An aspartate at the end of a helix, flanked by a methionine and a pair of glycines, marks the site considered here on a bacterial NifU C-terminal domain-containing protein of the NIF system for FeS cluster assembly. The binder is an antibody Fv. All structures, and all effects of swaps on binding, are computed rather than measured.

Target sequence: MSEAEKMIRVIIDTEIKPALAMDGGDIEFIKFEEGKVFVRLQGACKGCPGARMTLKMGVERRLREKIPEVTEVVAVA

Starting Fv: VH: EVQLVESGGGLVQPGGSLRLSCAASGFTFSGTKMNWVRQAPGKGLEWVSWINWDGSLIYYADSVKGRFTISRDNAKNSLSLQMNSLRDEDTAVYYCARAQRELLDYSMDVWGQGTTVTVSS VL: DIQMTQSPSSVSASVGDRVTITCRASQGINDFLAWYQQKPGKAPKFLIYAADYLESGVPSRFSGSGSGTDFTLTISSLQPEDFATYYCLQYFQFPFTFGGGTKVEIK

Predicted starting complex, target first:
Amino acid sequence: MSEAEKMIRVIIDTEIKPALAMDGGDIEFIKFEEGKVFVRLQGACKGCPGARMTLKMGVERRLREKIPEVTEVVAVA
Amino acid sequence: EVQLVESGGGLVQPGGSLRLSCAASGFTFSGTKMNWVRQAPGKGLEWVSWINWDGSLIYYADSVKGRFTISRDNAKNSLSLQMNSLRDEDTAVYYCARAQRELLDYSMDVWGQGTTVTVSS
Amino acid sequence: DIQMTQSPSSVSASVGDRVTITCRASQGINDFLAWYQQKPGKAPKFLIYAADYLESGVPSRFSGSGSGTDFTLTISSLQPEDFATYYCLQYFQFPFTFGGGTKVEIK
């Protein structure tokens, strides 16, 4: 497991998951490959009106600012 | 232009009721989370209540639980606060405030001008 | 509940001064902290979110820092329009809580 992947997991668990939980959502880390972070949105944010914007503006931006190796966050089904 | 406008404030006796309204314009109201925040005369800000985008999840400050009811009507772009069993300590300016969902940020980026509620015998 | 202790409660300063305001959370809140400016008779104005992200249109003389429990708002060179009361807000968990405010006054 790369240092970048370890950092991604920590940020998801300590920053992103708590924020999503306040409105009933959740997120699962799937994998990190070639700069792409693959995640699954769960709970209230799965298919909700803001899901794609939350992913891009909240999750991807936060990860890219802290982890240079991250280029994109991709939601999987 | 993004705008929030509160109304419904006024003078009421202890034990009375008021309904506050907040009209939203200039943004997609149904995609946002909303708050009520109050400020007693000469005092600081106090968070009152929060409601998610479809009204399925709601939280209240302990000081208002059981007496206040937050609700929203996304078809009318409006937020409401039903206030029952009012007390002297409920006297305040009441603000509605929008929370930005897209930044994982429940902070309140747009505020209305406020409406004044005075509870006095 | 998370208590936010804001200090000082007031500060007297001159135009051009560097002003620093602090907030301390009673438990860790990561970076889920916002700063607001409020002038008398007006609604609060959004300044900073996520501890150090400046809202669009806010002058660059404002900056925020900190994470965990200790946070600061800094005005690098105070301007006449910056005399106001400043509040921090934790939005890490419900109930959301504000600091008690810091009134910045002209000396």
């Amino acid at each position: 497991m790369s240092e970048a992947e370890k950092m991604i997991r920590v940020i998801i668990d300590t920053e992103i998951k708590p924020a999503l939980a306040m409105d009933g959502g959740d997120i699962e880390f799937i994998k990190f490959e070639e700069g792409k972070v693959f995640v699954r949105l769960q709970g209230a944010c799965k298919g909700c009106p803001g899901a794609r914007m939350t992913l891009k503006m909240g999750v991807e931006r936060r990860l890219r600012e802290k982890i240079p190796e991250v280029t994109e966050v991709v939601a999987v089904a | 232009e993004v705008q929030l406008v509160e109304s419904g404030g006024g003078l009421v006796q202890p034990g009375g009721s008021l309904r506050l309204s907040c009209a939203a314009s200039g943004f997609t109201f149904s995609g946002t989370k909303m708050n009520w925040v109050r400020q007693a005369p000469g005092k600081g800000l106090e968070w009152v209540s929060w409601i998610n985008w479809d009204g399925s999840l709601i939280y209240y400050a302990d000081s208002v639980k059981g007496r206040f009811t937050i609700s929203r009507d996304n078809a009318k772009n409006s937020l409401s606060l039903q206030m029952n069993s009012l007390r002297d300590e409920d006297t305040a300016v009441y603000y509605c405030a929008r929370a930005q969902r897209e930044l994982l940020d429940y902070s309140m980026d747009v505020w209305g001008q406020g409406t004044t509620v005075t509870v006095s015998s | 509940d998370i208590q936010m202790t804001q200090s000082p409660s007031s500060v007297s300063a001159s135009v051009g001064d560097r002003v620093t305001i602090t907030c301390r959370a009673s438990q860790g809140i990561n970076d889920f902290l916002a700063w607001y400016q409020q002038k008398p008779g007006k609604a609060p104005k959004f300044l900073i979110y996520a501890a150090d992200y400046l809202e669009s249109g806010v002058p660059s003389r404002f900056s925020g820092s900190g994470s965990g429990t200790d946070f600061t708002l800094t005005i690098s060179s105070l301007q006449p329009e910056d005399f106001a009361t400043y509040y921090c807000l934790q939005y890490f968990q419900f109930p959301f809580t504000f600091g008690g405010g810091t009134k910045v006054e002209i000396k």

Heavy- and light-chain residues carry the prefixes H: and L:, and target residues carry none. Numbering is sequential along each chain and follows no antibody scheme. In the starting model, the aspartate, D23, forms a salt bridge with H:K33 and is surrounded by H:W50, H:L57 and H:Y106. H:L104 lies against I16, A19, L20 and G58, while CDR-L1 meets T14, E15, A19 and R62. Each design is compared with the baseline, the best sequence up to that point, which is initially the starting Fv.

H:E102V/L:N30H/L:F32I is predicted to bind worse than the baseline. Originally, H:E102 rests on M57, L:N30 hydrogen-bonds to the T14 backbone, and L:F32 covers E15 and A19. The variant cannot be placed reliably on the target, so its contacts are unknown, and no single swap can be blamed.

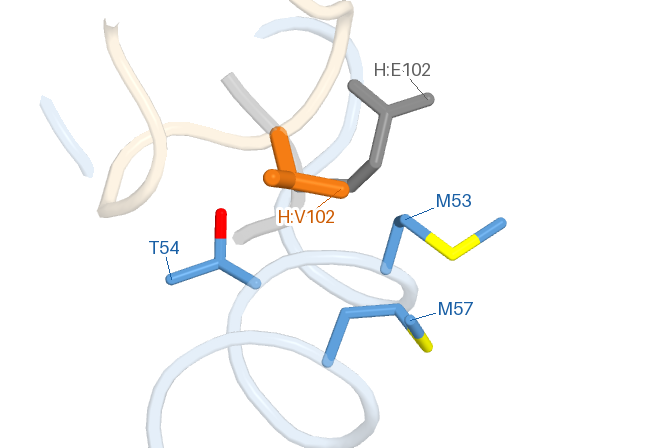
H:E102V near M53, T54 and M57, with the old side chain in gray, the new one in orange and target residues in blue. Dashes in these pictures mark polar contacts in a single prediction; only those that persist from model to model count as bonds in the text.

H:Y106W, in CDR-H3, is expected to hurt binding. The tyrosine lies across A19, M22 and D23, with hydrogen bonds to D23 and to the backbones of A19 and D23. No dependable model emerges for tryptophan. Its larger ring may fit poorly against this end of the helix.

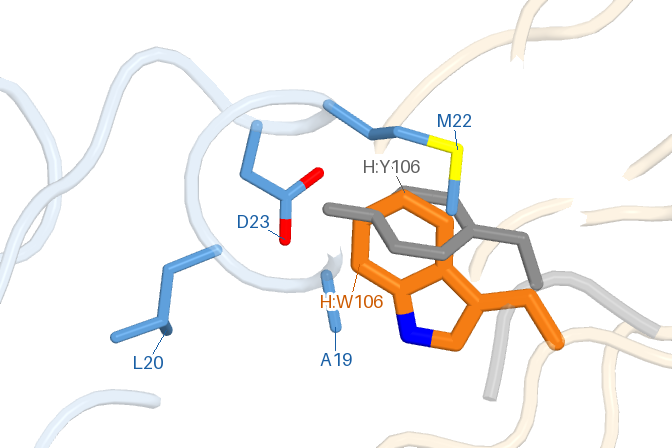
H:Y106W beside A19, L20, M22 and D23.

H:L57I/L:N30F is predicted to bind far more tightly and becomes the baseline. In CDR-H2, isoleucine rests against D23 as leucine did. In CDR-L1, phenylalanine trades the hydrogen bond to T14 for packing against T14 and E15. L:D31 also gains a salt bridge to R61, and L:Y53 reaches M57. A broad ring covering the helix surface is a plausible source of the gain, although neither swap is tested alone.

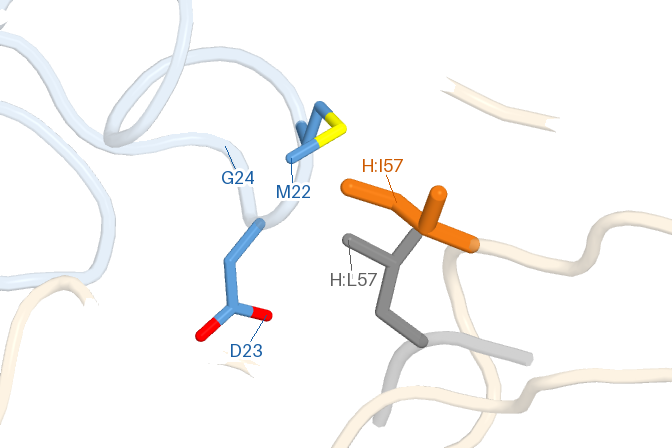
H:L57I beside M22, D23 and G24.

H:N52R/L:F30D/L:F32G is computed to be strongly unfavorable. The arginine turns a marginal contact with D23 into packing and a salt bridge, and it hydrogen-bonds to the A44 backbone. However, L:D30 replaces aromatic packing with a negative charge near E15, and L:G32 gives up the contacts with E15, A19 and R62. The light-chain losses probably outweigh anything the arginine adds.

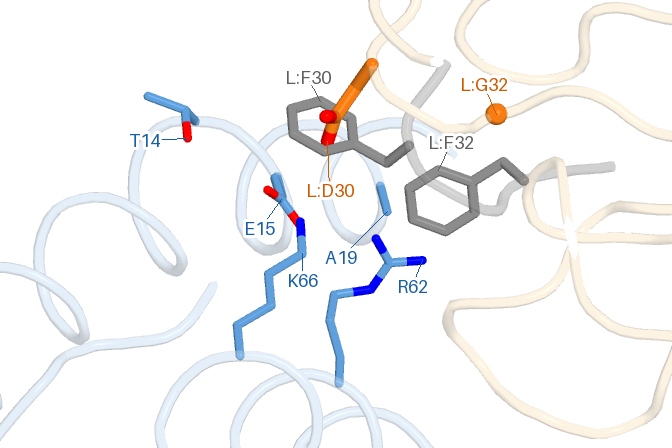
L:F30D/L:F32G with T14, E15, A19, R62 and K66.

With L:F32N alone, the Fv is predicted to bind more weakly. Phenylalanine spans E15, A19 and R62, whereas asparagine only grazes R62. The salt bridge from L:D31 to R61 also disappears, though L:Y53 gains a hydrogen bond to E65. A small polar side chain seems unable to replace a ring that bridges two target helices.

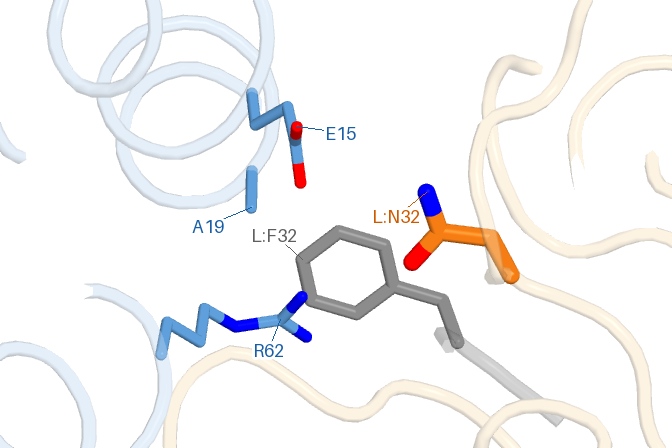
L:F32N with E15, A19 and R62.

The neighboring swap L:D31G is expected to hurt considerably. The aspartate forms salt bridges with R61 and R62, despite lying near the acidic E15 and E65. Glycine scarcely reaches R61, and the Fv shifts, with H:W50 and H:I57 losing their packing on D23, and H:L104 its packing on I16. The pairing with arginine appears to help orient the whole binder, although added loop flexibility could also contribute to the loss.

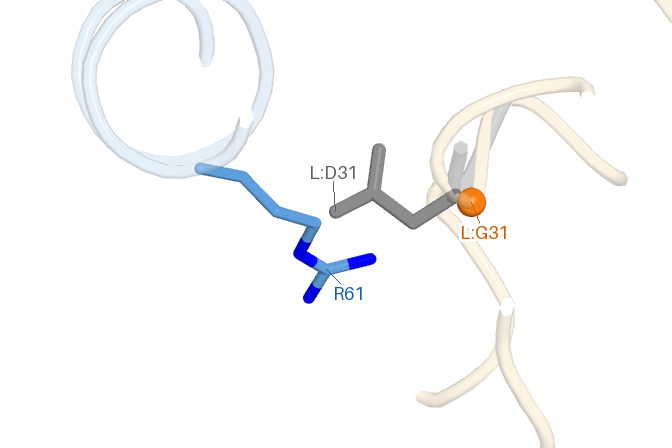
L:D31G near R61, with the old binder superimposed on the new pose.

H:G31D, in CDR-H1, is predicted to bind better and is carried into the baseline. Glycine makes no stable contact, whereas aspartate rests against P49 in the target's cysteine-bearing loop. Elsewhere, H:Y59 gains a hydrogen bond to the M22 backbone and H:L103 meets L20. The new carboxylate forms no salt bridge, so the benefit may come from added contact and small adjustments across the interface.

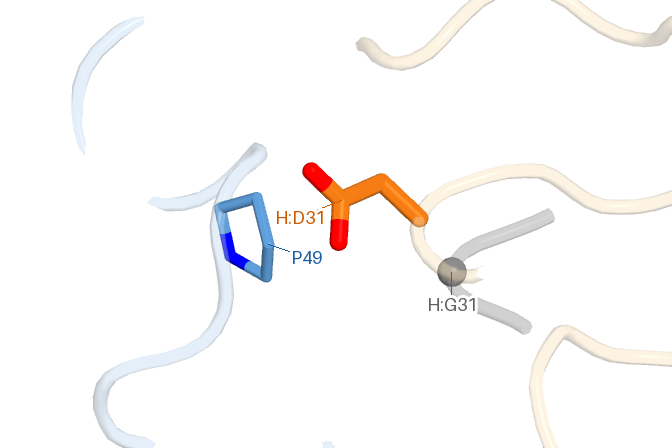
H:G31D next to P49.

H:R101I/H:E102A/L:F30K is predicted to bind much worse. H:R101 is peripheral, and its replacement is too. Alanine removes the packing of H:E102 on M53 and T54 and its hydrogen bond to T54, while lysine merely brushes the T14 and E15 surface that L:F30 covers. H:L103 also loses contact with C45 and C48, along with its backbone hydrogen bond to T54. The cost could arise in CDR-H3, CDR-L1 or both.

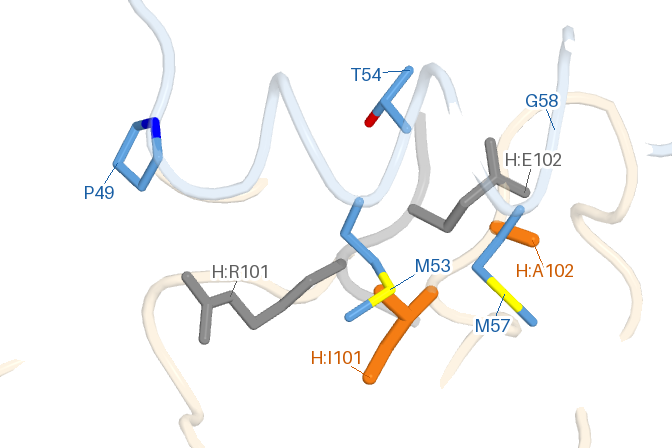
H:R101I/H:E102A with P49, M53, T54, M57 and G58.

The combination H:L104G/H:Y106D/L:D31Q is computed to be highly unfavorable. It removes the leucine lying against I16, L20, T54 and G58, puts an acid in place of the tyrosine beside D23, and neutralizes the partner of R61 and R62. Each change is a plausible liability, but the binding geometry is too uncertain to show their separate effects.

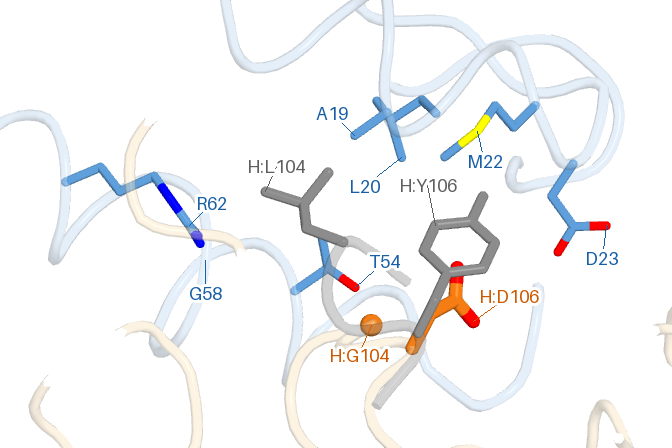
H:L104G/H:Y106D overlaid on the earlier design's pose, with A19, L20, M22, D23, T54, G58 and R62.

H:R101Q/H:E102K/H:Y106V is predicted to bind about as well as the baseline, which is retained. All three new side chains make only glancing contact, so the hydrogen bonds from H:E102 to T54 and from H:Y106 to the A19 and D23 backbones are gone. New packing of H:L103 on L55, and of H:L104 on V59 and R62, may compensate. In this setting, neither the glutamate nor the tyrosine appears essential.

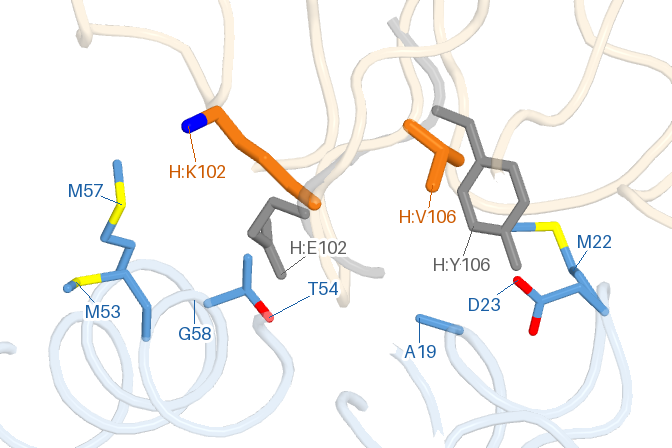
H:E102K/H:Y106V with A19, M22, D23, M53, T54, M57 and G58.

H:K33F/H:N52F is expected to hurt binding severely. Both original residues engage D23, the lysine through a salt bridge and the asparagine, in the current baseline, through a hydrogen bond. The variant yields no trustworthy complex. Two phenyl rings would presumably crowd the carboxylate while depriving it of polar partners.

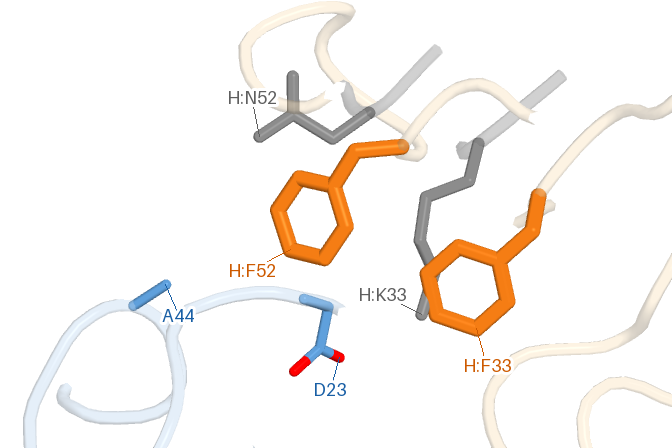
H:K33F/H:N52F near D23 and A44.

The single swap H:L104E is predicted to bind far more weakly. Leucine occupies a largely nonpolar patch formed by I16, L20, T54 and G58. Although the variant's placement is unresolved, a likely explanation is that glutamate would have to shed water to enter this patch, and none of those residues can balance its charge.

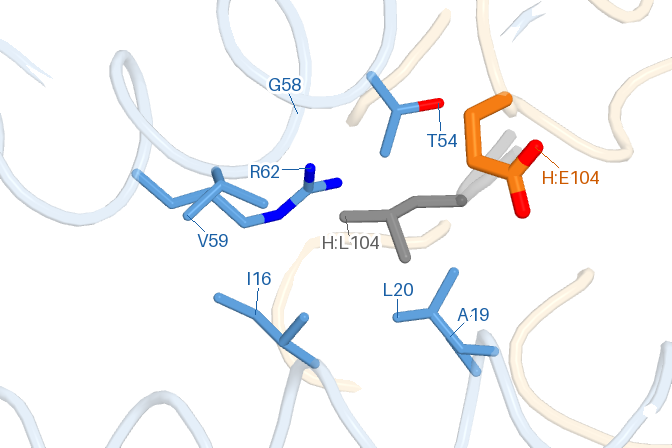
H:L104E overlaid on the earlier design's pose, among I16, A19, L20, T54, G58, V59 and R62.

H:L103Y/L:D31S is computed to be very unfavorable. In the baseline, H:L103 fits among L20, C45, C48, G50 and T54, and L:D31 pairs with R61 and R62. No reliable contacts can be assigned to either replacement. Tyrosine may be too large for the space, but removing L:D31 alone is already costly in the glycine variant, so the tyrosine's share is unclear.

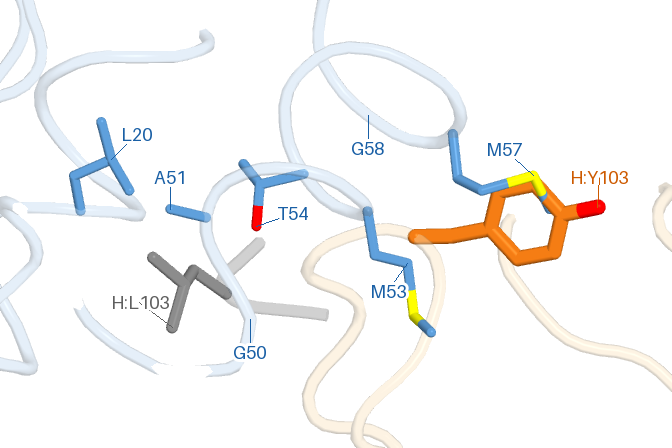
H:L103Y overlaid on the earlier design's pose, with L20, G50, A51, M53, T54, M57 and G58.

H:W50K/L:F30W/L:F92Q is expected to help, and all three swaps enter the baseline. Lysine replaces aromatic packing on D23 with a salt bridge, joining H:K33 at the carboxylate. L:W30 keeps T14 and E15 covered, and L:Q92, like the phenylalanine before it, only skims M22. H:D105 gains a salt bridge to R62, while H:D31 loses its contact with P49. Better charge pairing at D23 is a reasonable explanation, but this design does not isolate it.

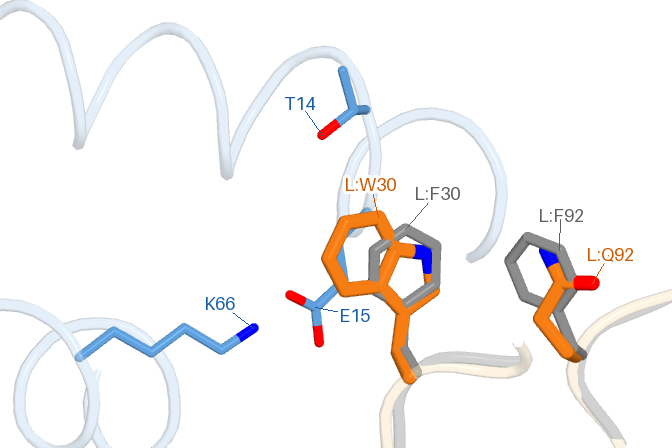
L:F30W/L:F92Q, with T14, E15 and K66 drawn.

H:R101M/H:E102S/L:W30Q is computed to be roughly neutral and is not adopted. Methionine lies on P49 and M53, where arginine lay on C48 and P49. Serine keeps the contact with M53 but loses T54, and glutamine keeps E15 but loses T14. Renewed packing of H:D31 and H:W53 against the cysteine-bearing loop may offset these losses.

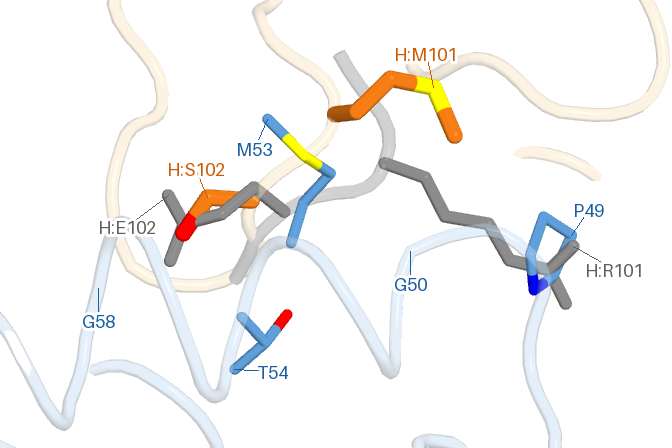
H:R101M/H:E102S with P49, G50, M53, T54 and G58, the old binder superimposed on the new pose.

The best design overall carries H:G31D/H:W50K/H:L57I/L:N30W/L:F92Q relative to the starting Fv. It is predicted to bind far more tightly than the start, and its interface is modelled with confidence.

Final Fv: VH: EVQLVESGGGLVQPGGSLRLSCAASGFTFSDTKMNWVRQAPGKGLEWVSKINWDGSIIYYADSVKGRFTISRDNAKNSLSLQMNSLRDEDTAVYYCARAQRELLDYSMDVWGQGTTVTVSS VL: DIQMTQSPSSVSASVGDRVTITCRASQGIWDFLAWYQQKPGKAPKFLIYAADYLESGVPSRFSGSGSGTDFTLTISSLQPEDFATYYCLQYQQFPFTFGGGTKVEIK

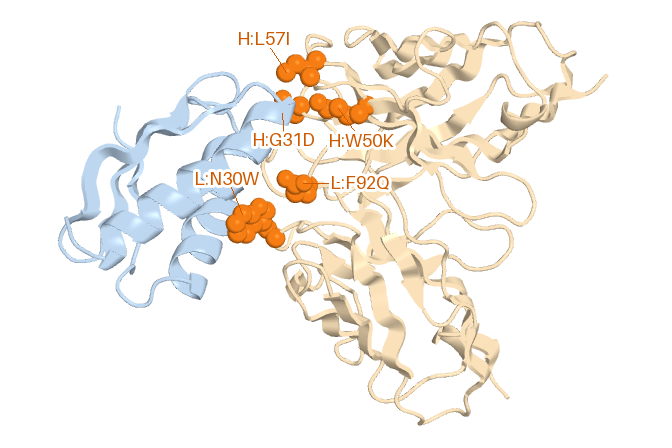
The whole final complex, with the target in pale blue, the binder in pale orange and side chains that differ from the start as orange spheres.

Taken together, the predictions favor a binder that meets D23 with positive charge and covers the adjacent nonpolar surface with aliphatic side chains. H:K33 and H:K50 supply the charge, with H:W53 and H:I57 packed alongside. H:L103 lies against L20, D23 and C45, and H:L104 covers I16, A19, L20, G58 and V59. Acidic side chains are favored opposite R62, most clearly at L:D31, with H:D105 as a further partner. The models also prefer a phenyl ring at L:F32, across E15, A19 and R62. An aromatic residue at L:30 suits the surface of T14 and E15, though glutamine is tolerated in one combination, and aspartate is preferred to glycine at H:31.

H:101, H:102 and H:106 allow more variation, depending on the accompanying swaps. The clearest things to avoid, each predicted to weaken binding on its own, are an acid at H:104, glycine at L:31, a small polar residue at L:32 and tryptophan at H:106. With less certainty, the combined swaps also argue against a charged residue at L:30, extra bulk at H:103 and nonpolar rings in place of the polar partners of D23.